A tyrosine, set in a strand just ahead of three consecutive serines, is the landmark of this site on a DUF7734 domain-containing protein from Cyanophyceae. The binder is a 123-residue nanobody (VHH).

Target sequence: MRALPWPLALERYSQDHPQEVLRVEVESEGESDLVLIYRGYSSSLRRPTPPDPEAAVIPPQARFLQLERLAAPYHPERSRVLAVYRNWGELTAWLAQEGIPVTE

Starting binder: EVQLVESGGGLVKPGGSLRLSCAASGRTSSLLLMAWFRQAPGKEREFVSAIIFGDIALRADSVKGRFTISRDNAKNSLYLQMNSLRAEDTAVYYCAASTSPKRVVVPGLYQYWGQGTLVTVSS

A model of the two together, with the target as the first chain:
Amino acid sequence: MRALPWPLALERYSQDHPQEVLRVEVESEGESDLVLIYRGYSSSLRRPTPPDPEAAVIPPQARFLQLERLAAPYHPERSRVLAVYRNWGELTAWLAQEGIPVTE
Amino acid sequence: EVQLVESGGGLVKPGGSLRLSCAASGRTSSLLLMAWFRQAPGKEREFVSAIIFGDIALRADSVKGRFTISRDNAKNSLYLQMNSLRAEDTAVYYCAASTSPKRVVVPGLYQYWGQGTLVTVSS
């Protein structure tokens, strides 16, 4: 399997695990965003700026801050957290363990 | 084509409750994102709550703990249960839908809109 950019790696994981919702916090251009990734789709929750319709939800230069794996169904007030990854090393180690190598 | 028709708006006292409904008709099977937006006089349309795939519920921080979104796929209907209403919730509420869940809070990316239902919270 070829290594993927980390946002695509998360979408790949979510396609294979429809019982989980990924909640990822990112920073891009000085702004933070909270993104849900589920069944291969990424959905930006915080950014109000009208984007280019073809732009990626998580831009290529976005900095990974944190990822939570949540049990589906998703409930915003009562999330069932399965795991938390708080830095790049933890993220990439987990994805490698899942067989999804990430480009450096 | 998709058509969205809202109902359930009205006048309510602070602390009261209302349930908004949005009936969807047409080619609704491709709708991956449905949402409620609201627009108060003189303000921009703002995100209230959304549901993705009919099973992932999202809401703005301003309505946390007070509003609950749900979708009945058999009836092609979207609901917003509004509790503990406040004067600042006064607005025209719009149902919206999209085939793409990319940008949940961006109104300009939604493909289909209802005509709105007025909610007034006043003593």
């Amino acid at each position: 399997m070829r290594a993927l950019p980390w946002p695509l790696a998360l979408e790949r994981y979510s396609q294979d695990h429809p019982q989980e919702v990924l909640r990822v916090e990112v920073e891009s251009e000085g702004e933070s965003d909270l993104v849900l990734i589920y069944r291969g789709y990424s959905s930006s929750l915080r950014r109000p700026t009208p984007p280019d319709p073809e732009a990626a939800v998580i831009p290529p230069q976005a900095r990974f801050l944190q990822l939570e794996r949540l049990a589906a169904p998703y409930h915003p007030e009562r999330s069932r957290v399965l795991a938390v990854y708080r830095n790049w090393g933890e993220l990439t180690a987990w994805l490698a363990q899942e067989g999804i190598p990430v480009t450096e | 084509e998709v058509q969205l028709v809202e109902s359930g708006g009205g006048l309510v006292k602070p602390g009261g409750s209302l349930r908004l409904s949005c009936a969807a008709s047409g080619r609704t099977s491709s709708l991956l994102l449905m949402a409620w937006f609201r627009q108060a006089p003189g303000k921009e349309r703002e995100f209230v709550s959304a549901i993705i795939f009919g099973d992932i519920a999202l809401r703005a921080d301003s309505v946390k703990g007070r509003f609950t979104i749900s979708r009945d796929n058999a009836k092609n209907s979207l609901y917003l249960q509004m509790n503990s209403l406040r004067a600042e919730d006064t607005a025209v509420y719009y149902c919206a839908a999209s085939t793409s869940p990319k940008r949940v809070v961006v109104p300009g990316l939604y493909q289909y809109w209802g005509q709105g239902t007025l909610v007034t919270v006043s003593s």

All structures and outcomes here are computed, so experiments might show something different. Numbering runs sequentially along each chain and follows no antibody scheme. Each design is made from the baseline, meaning the best design so far, and compared with it. The first baseline is the starting binder, which has no reliably predicted position on the target.

## Design 1

Is the L32K variant predicted to outperform the baseline at binding?

Result: Yes, it is predicted to outperform, and it becomes the baseline. With lysine replacing leucine in CDR1, the binder takes up a defined position, its Lys32 against target Tyr41. Lysine may suit this spot because its carbon chain can lie on the ring while its charged tip stays in water.

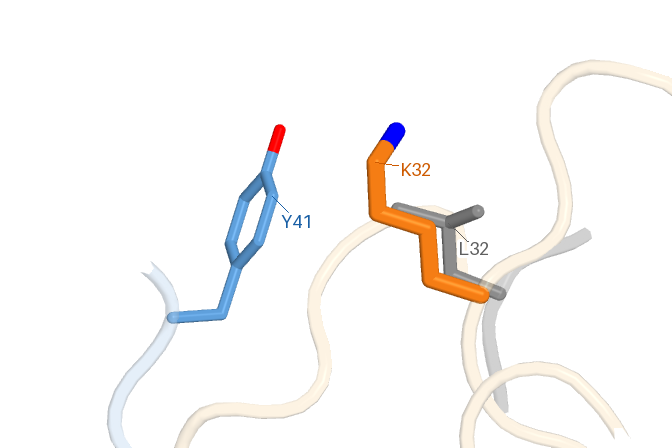
L32K beside target Tyr41, with the old side chain gray, the new one orange and the target blue. Throughout, dashed lines are the polar contacts of just the one model drawn; the text goes by what most predictions agree on, which may be fewer bonds.

## Design 2

Does K102S+V105G improve predicted binding, or is it a liability?

Result: It's a large predicted liability. In the baseline's CDR3, Lys102 makes a backbone hydrogen bond with target Ser44 and touches target Val57, while Val105 rests on target Leu45. The variant cannot be placed reliably. Both side chains shrink, probably giving up packing, but their effects are not separated here.

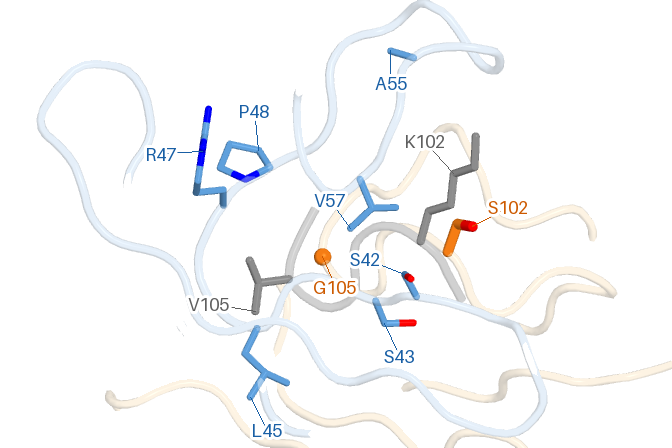
K102S+V105G near target Leu45, Ala55 and Val57.

## Design 3

Is predicted binding better after F53Y+K102D, or not?

Result: Not. It's predicted to be far worse, with no dependable pose. Binder Phe53 in CDR2, which lies against target Tyr38 and Tyr41, gains a hydroxyl. Binder Lys102, beside target Ser44 and Val57, becomes short and negative. Either change could be responsible.

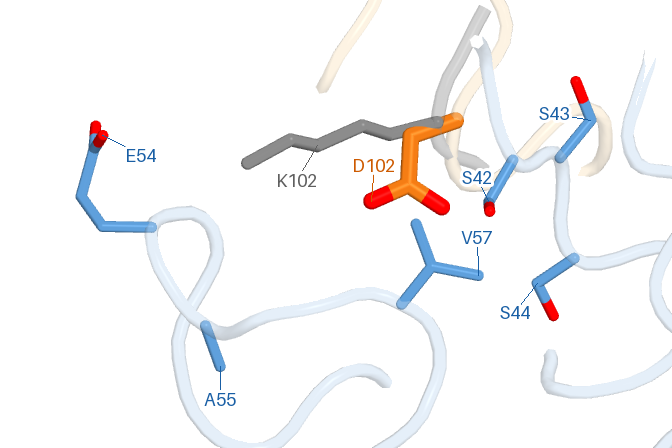
K102D laid onto the baseline pose, near target Ser44, Glu54 and Val57.

## Design 4

Weaker or stronger in the prediction: the binder with K102R+R103Y?

Result: Stronger, as modelled, and both substitutions carry forward. Binder Arg102 keeps the lysine's contacts and adds a hydrogen bond to the backbone of target Ala55. At binder position 103, tyrosine gives up a bond to the backbone of target Ala56 but packs against target Ser44 and Val57. It also removes a positive charge near target Arg47, which may relieve repulsion. Binder Val105 now reaches target Arg46.

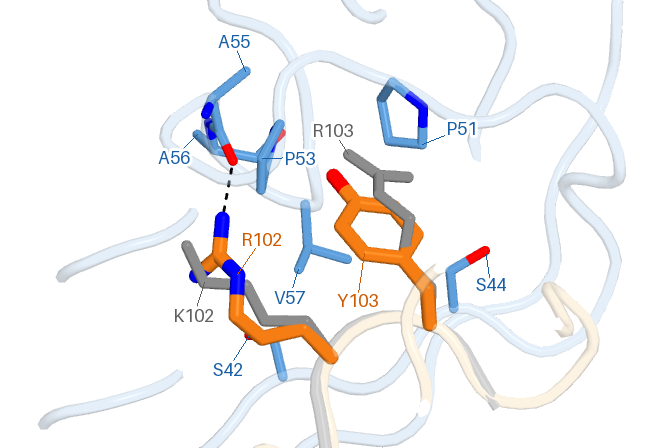
K102R+R103Y near target Ser44, Ala55, Ala56 and Val57.

## Design 5

Does predicted binding survive F53L+L58V intact?

Result: Yes, and the prediction improves greatly, making this the baseline. In CDR2, Leu53 still meets target Tyr38 and Tyr41, while Val58 keeps target Leu45 but loses target Tyr74. Elsewhere, binder Ile52, Tyr103 and Val104 gain contacts with target Ser43, Ala55 and Ser44, respectively. The smaller pair may let both loops settle closer.

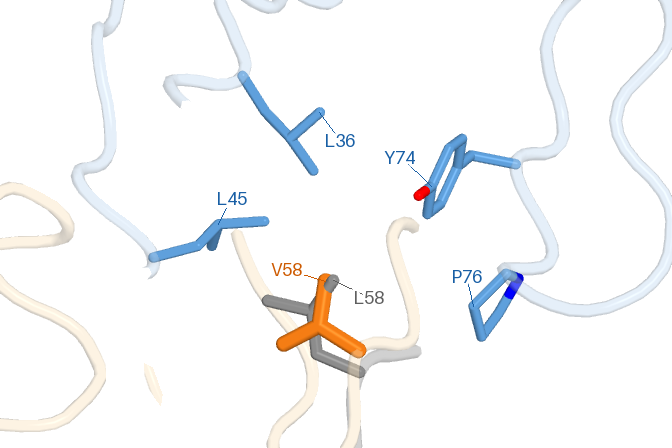
L58V near target Leu36, Leu45, Tyr74 and Pro76.

## Design 6

Is the V104Y variant expected to outperform the baseline at binding?

Result: No, it is expected to underperform badly. Binder Val104 pairs its backbone with target Ser44 and nestles against that residue and target Leu45. With tyrosine, no convincing complex emerges, suggesting that the ring is too bulky so close to the strand.

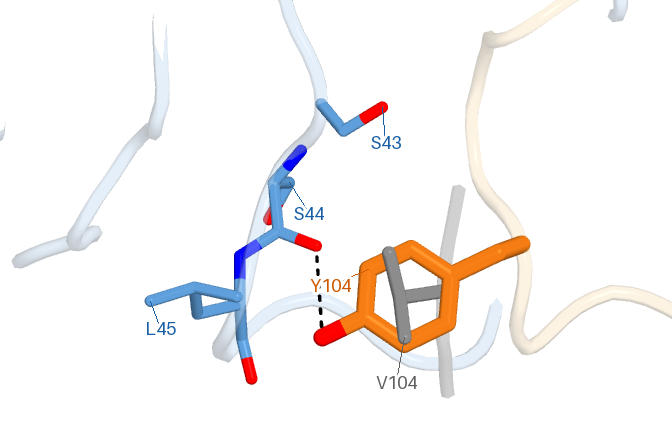
V104Y near target Ser43, Ser44 and Leu45.

## Design 7

Does R102F improve modelled binding, or is it a liability?

Result: It's a predicted liability. Binder Phe102 retains the contacts with target Ser44 and Val57 and adds target Tyr41, but loses the hydrogen bond to target Ala55. Extra packing apparently cannot replace a positive side chain that donates hydrogen bonds.

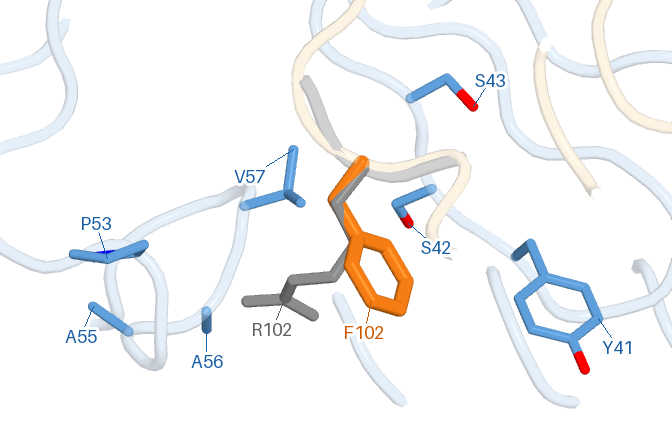
R102F near target Tyr41, Ala55 and Val57.

## Design 8

Is computed binding better after L53Q+L109I, or not?

Result: Not. It's computed to be worse. Binder Gln53 stays on target Tyr38 and Tyr41 and adds a hydrogen bond to the former's backbone, while binder Ile56 gains target Val21. In CDR3, however, Ile109 loses the leucine's hold on target Pro50 and Pro53. That loss, or the cost of partly burying a polar amide, may outweigh the gains.

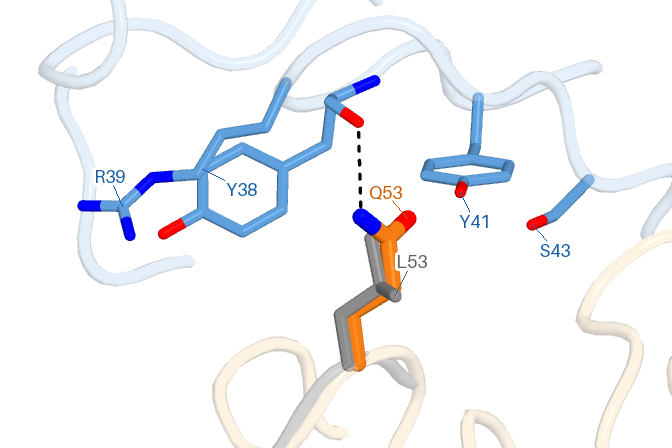
L53Q near target Tyr38, Arg39 and Tyr41.

## Design 9

Weaker or stronger as modelled: the binder with K32P+D55P+R102K+Y103W?

Result: Stronger in the prediction, and all four substitutions enter the baseline. Binder Trp103 spreads further over the target loop than tyrosine does, adding target Pro53 and Ala56 and moving its hydrogen bond from target Ala55 to Pro53. Binder Lys102 bonds to the backbone of target Glu54 as well as Ala55.

In CDR2, Pro55 gives up the aspartate's salt bridge with target Arg39 and hydrogen bond to target Tyr38, but adds packing against target Pro73. Binder Pro55 and Ala57 both gain backbone bonds with target Tyr74, and binder Ile56 reaches target Val21. Binder Pro32 lets go of target Tyr41. No single substitution can take the credit.

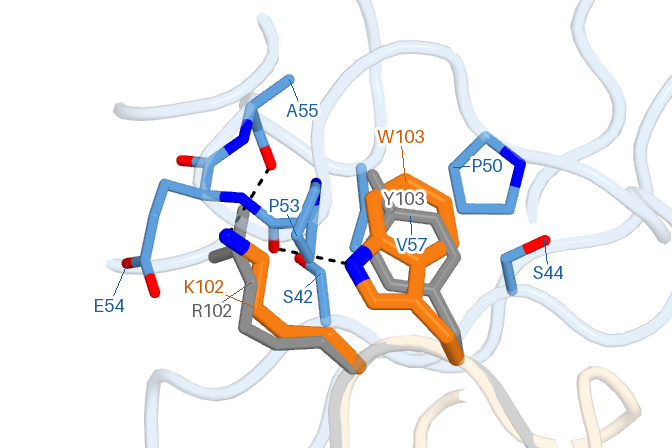
R102K+Y103W near target Pro50, Pro53, Glu54 and Val57.

## Design 10

Is the I52H+P101W variant predicted to outperform the baseline at binding?

Result: No, it is predicted to underperform by a wide margin. In the baseline, binder Ile52 touches target Ser43, and binder Pro101 bonds to that serine through its backbone while resting on target Tyr41. The variant's placement is uncertain, perhaps because the aromatic rings crowd the strand.

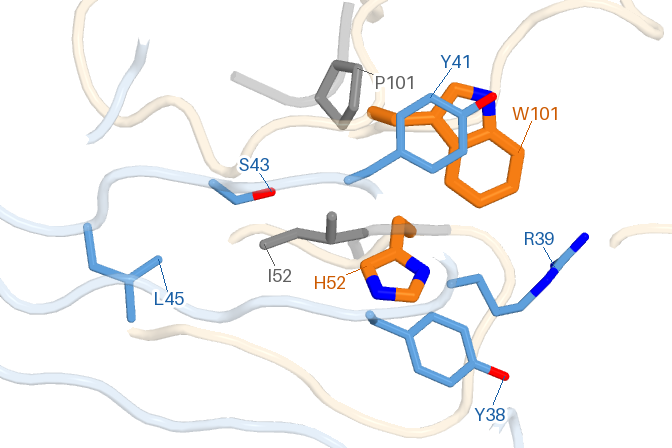
I52H+P101W laid onto the baseline pose, near target Tyr38, Tyr41 and Ser43.

## Design 11

Does P101N+K102F improve predicted binding, or is it a liability?

Result: It's a severe predicted liability, leaving no settled pose. The binder loses both the rigid proline on target Tyr41 and the amine that reaches the backbone of target Glu54 and Ala55. Phenylalanine at 102 is also unfavorable in Design 7, though the asparagine may add to the cost.

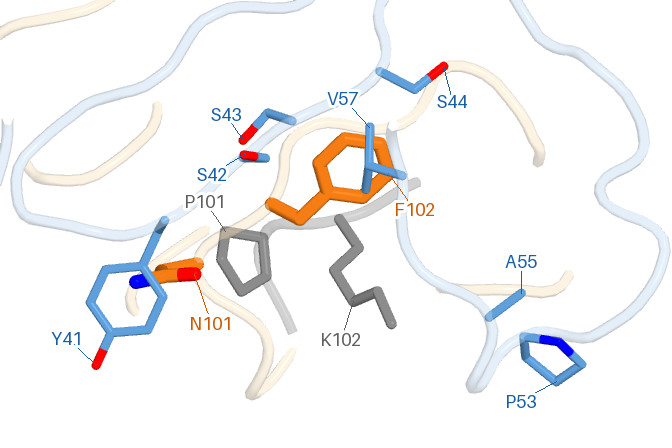
P101N+K102F laid onto the baseline pose, near target Tyr41, Ser43 and Ala55.

## Design 12

Is modelled binding better after P101A, or not?

Result: Not better; the prediction is about unchanged, and the baseline keeps proline. Binder Ala101 loses contact with target Tyr41 but preserves its backbone bond to target Ser43. The proline ring seems dispensable when the replacement is this small.

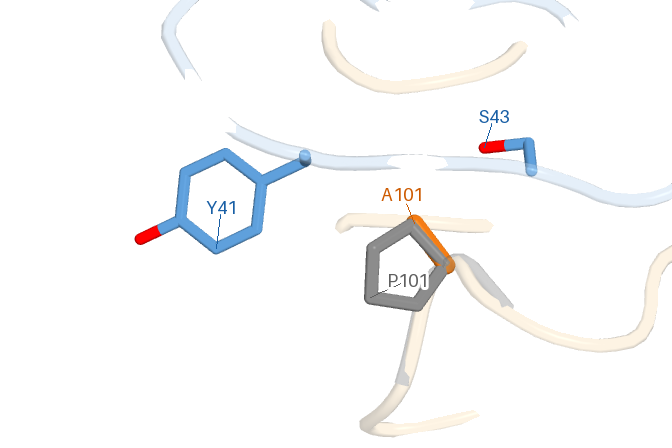
P101A near target Tyr41 and Ser43.

## Design 13

Weaker or stronger in the prediction: the binder with I52Y+P101I?

Result: Much weaker, as computed, and without a trustworthy pose. Both binder positions meet target Ser43 in the baseline, and both grow larger. As in Design 10, crowding is plausible, but it cannot be assigned to either one.

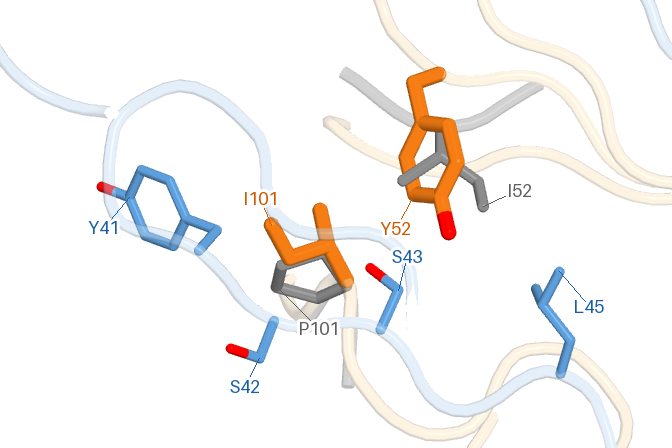
I52Y+P101I laid onto the baseline pose, near target Tyr41, Ser43 and Leu45.

## Design 14

Does computed binding survive V58H+K102Q+V104Q+V106I intact?

Result: No, it is predicted to weaken sharply, and the pose becomes uncertain. Binder Val58 and Val104 both contact target Leu45 in the baseline, and binder Val106 lies on target Pro48 and Pro50. Polar groups around that leucine and the lost charge at binder position 102 are likely suspects, though neither is isolated.

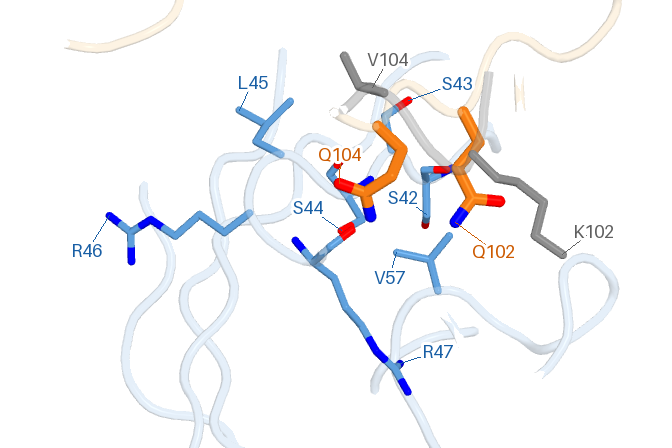
K102Q+V104Q laid onto the baseline pose, near target Ser44, Leu45 and Val57.

## Design 15

Is the K102S variant expected to outperform the baseline at binding?

Result: No, it is expected to underperform greatly. This substitution alone leaves the binder without a reliable placement. Serine could still pair its backbone with target Ser44, but it is uncharged and probably too short to reach target Glu54, Ala55 and Val57.

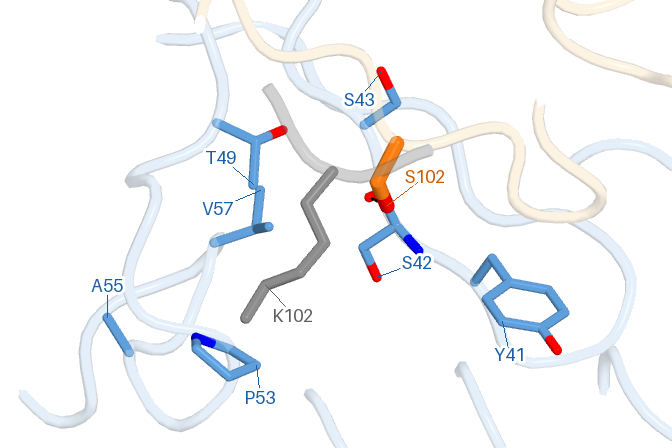
K102S near target Ser42, Ala55 and Val57.

## Design 16

Does L53V improve predicted binding, or is it a liability?

Result: It's a predicted liability. Binder Leu53 spans target Tyr38 and Tyr41, whereas valine only grazes the first. One carbon shorter, it seems to lack the reach to cover both rings.

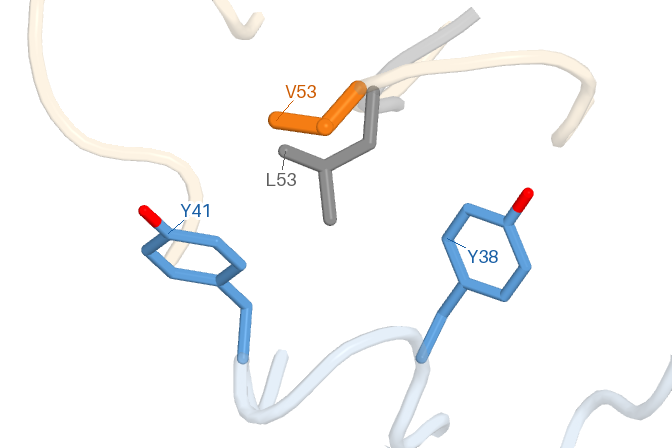
L53V near target Tyr38 and Tyr41.

## Design 17

Is predicted binding better after R59K+V105P, or not?

Result: Not. It's predicted to be far worse, with no well-defined complex. Binder Arg59 lies against target Pro76, bonds to its backbone and forms a salt bridge with target Glu77. Binder Val105 contacts target Leu45 and Arg46. Lysine may not reproduce arginine's hydrogen bonds, or proline may distort CDR3 beside its paired backbone.

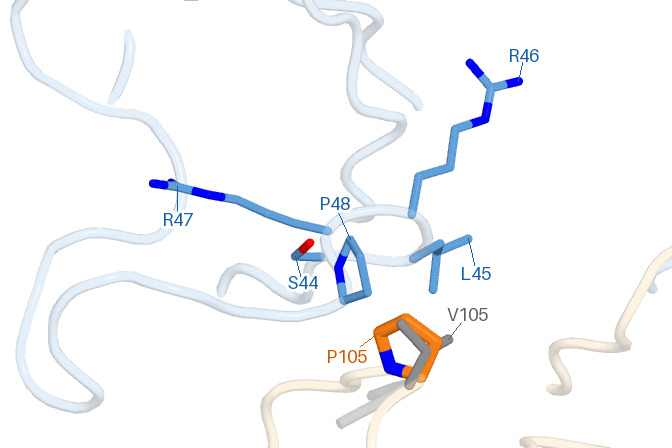
V105P laid onto the baseline pose, near target Ser44, Leu45 and Arg46.

## Design 18

Weaker or stronger as modelled: the binder with I52W+V58Y+K102G+L109V?

Result: Far weaker in the prediction, with no credible pose. The CDR2 substitutions add large rings beside target Ser43 and Leu45. Those in CDR3 remove the lysine side chain and shorten the residue on target Pro50 and Pro53. Design 15 suggests that losing binder Lys102 could be enough.

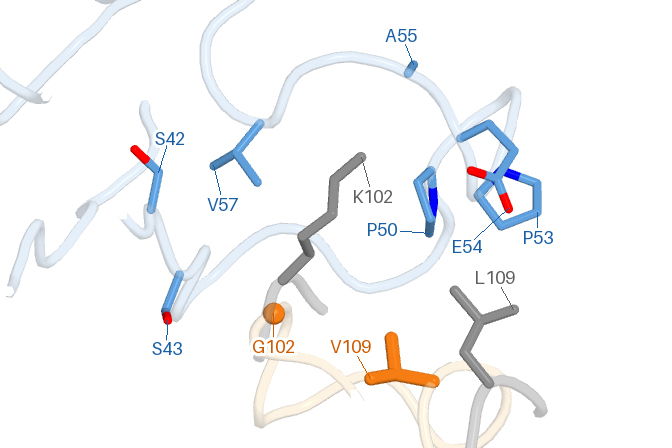
K102G+L109V laid onto the baseline pose, near target Pro50, Pro53 and Glu54.

## Design 19

Does modelled binding survive I56F intact?

Result: No, it is predicted to weaken greatly. Binder Phe56 touches target Val21, Tyr38 and Tyr74, just as isoleucine does. Its neighbor Pro55, however, loses target Tyr38 and Pro73 and the backbone bond with target Tyr74. The larger ring appears to push that part of CDR2 away.

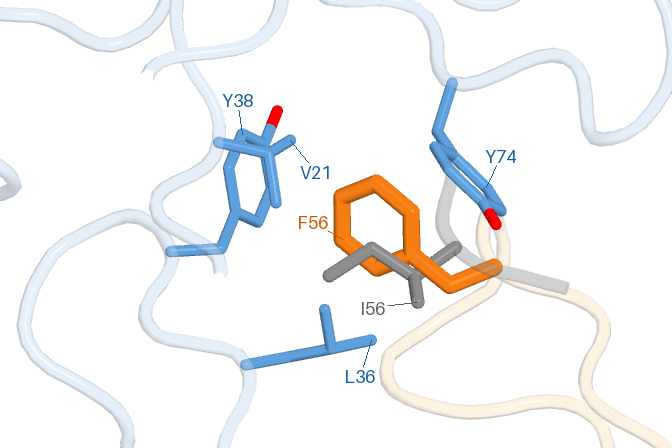
I56F near target Val21, Leu36, Tyr38 and Tyr74.

## What the target wants

Design 9 ranks best overall, far above the start, and its interface is confidently predicted. It differs from the start by L32P+F53L+D55P+L58V+R103W.

Final binder: EVQLVESGGGLVKPGGSLRLSCAASGRTSSLPLMAWFRQAPGKEREFVSAIILGPIAVRADSVKGRFTISRDNAKNSLYLQMNSLRAEDTAVYYCAASTSPKWVVVPGLYQYWGQGTLVTVSS

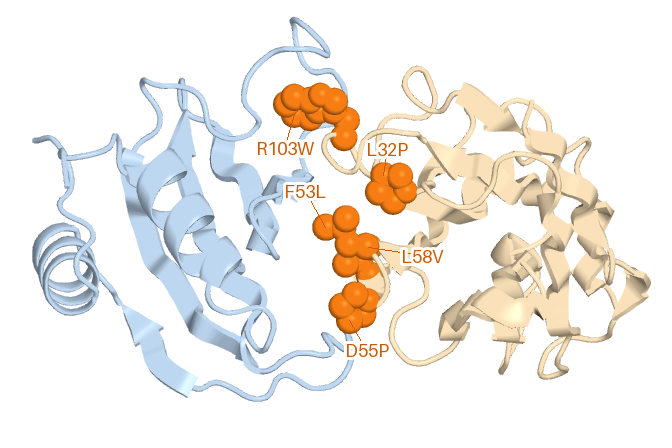
The final complex, with the target pale blue, the binder pale orange and side chains that differ from the start as orange spheres.

The predictions favor a binder with two backbone anchors: Lys102 and Val104 in CDR3 pair with target Ser44, while Pro55 and Ala57 in CDR2 pair with target Tyr74.

In CDR3, they favor a small residue at 101 (proline or alanine), a long positive one at 102 (lysine or arginine) and compact valine at 104. A large aromatic at 103 and nonpolar Val105, Val106 and Leu109 cover the target's proline-rich loop, although the evidence for these comes from combined substitutions.

In CDR2, they favor leucine at 53 to span target Tyr38 and Tyr41, and isoleucine over phenylalanine at 56. Combined substitutions also point to modest aliphatic side chains at 52 and 58, and to arginine at 59 facing target Glu77.

The predictions argue against bulky rings at binder positions 56 and 104, and probably at 52 and 101. They also disfavor shortening Leu53 to valine or taking away the length and positive charge at position 102.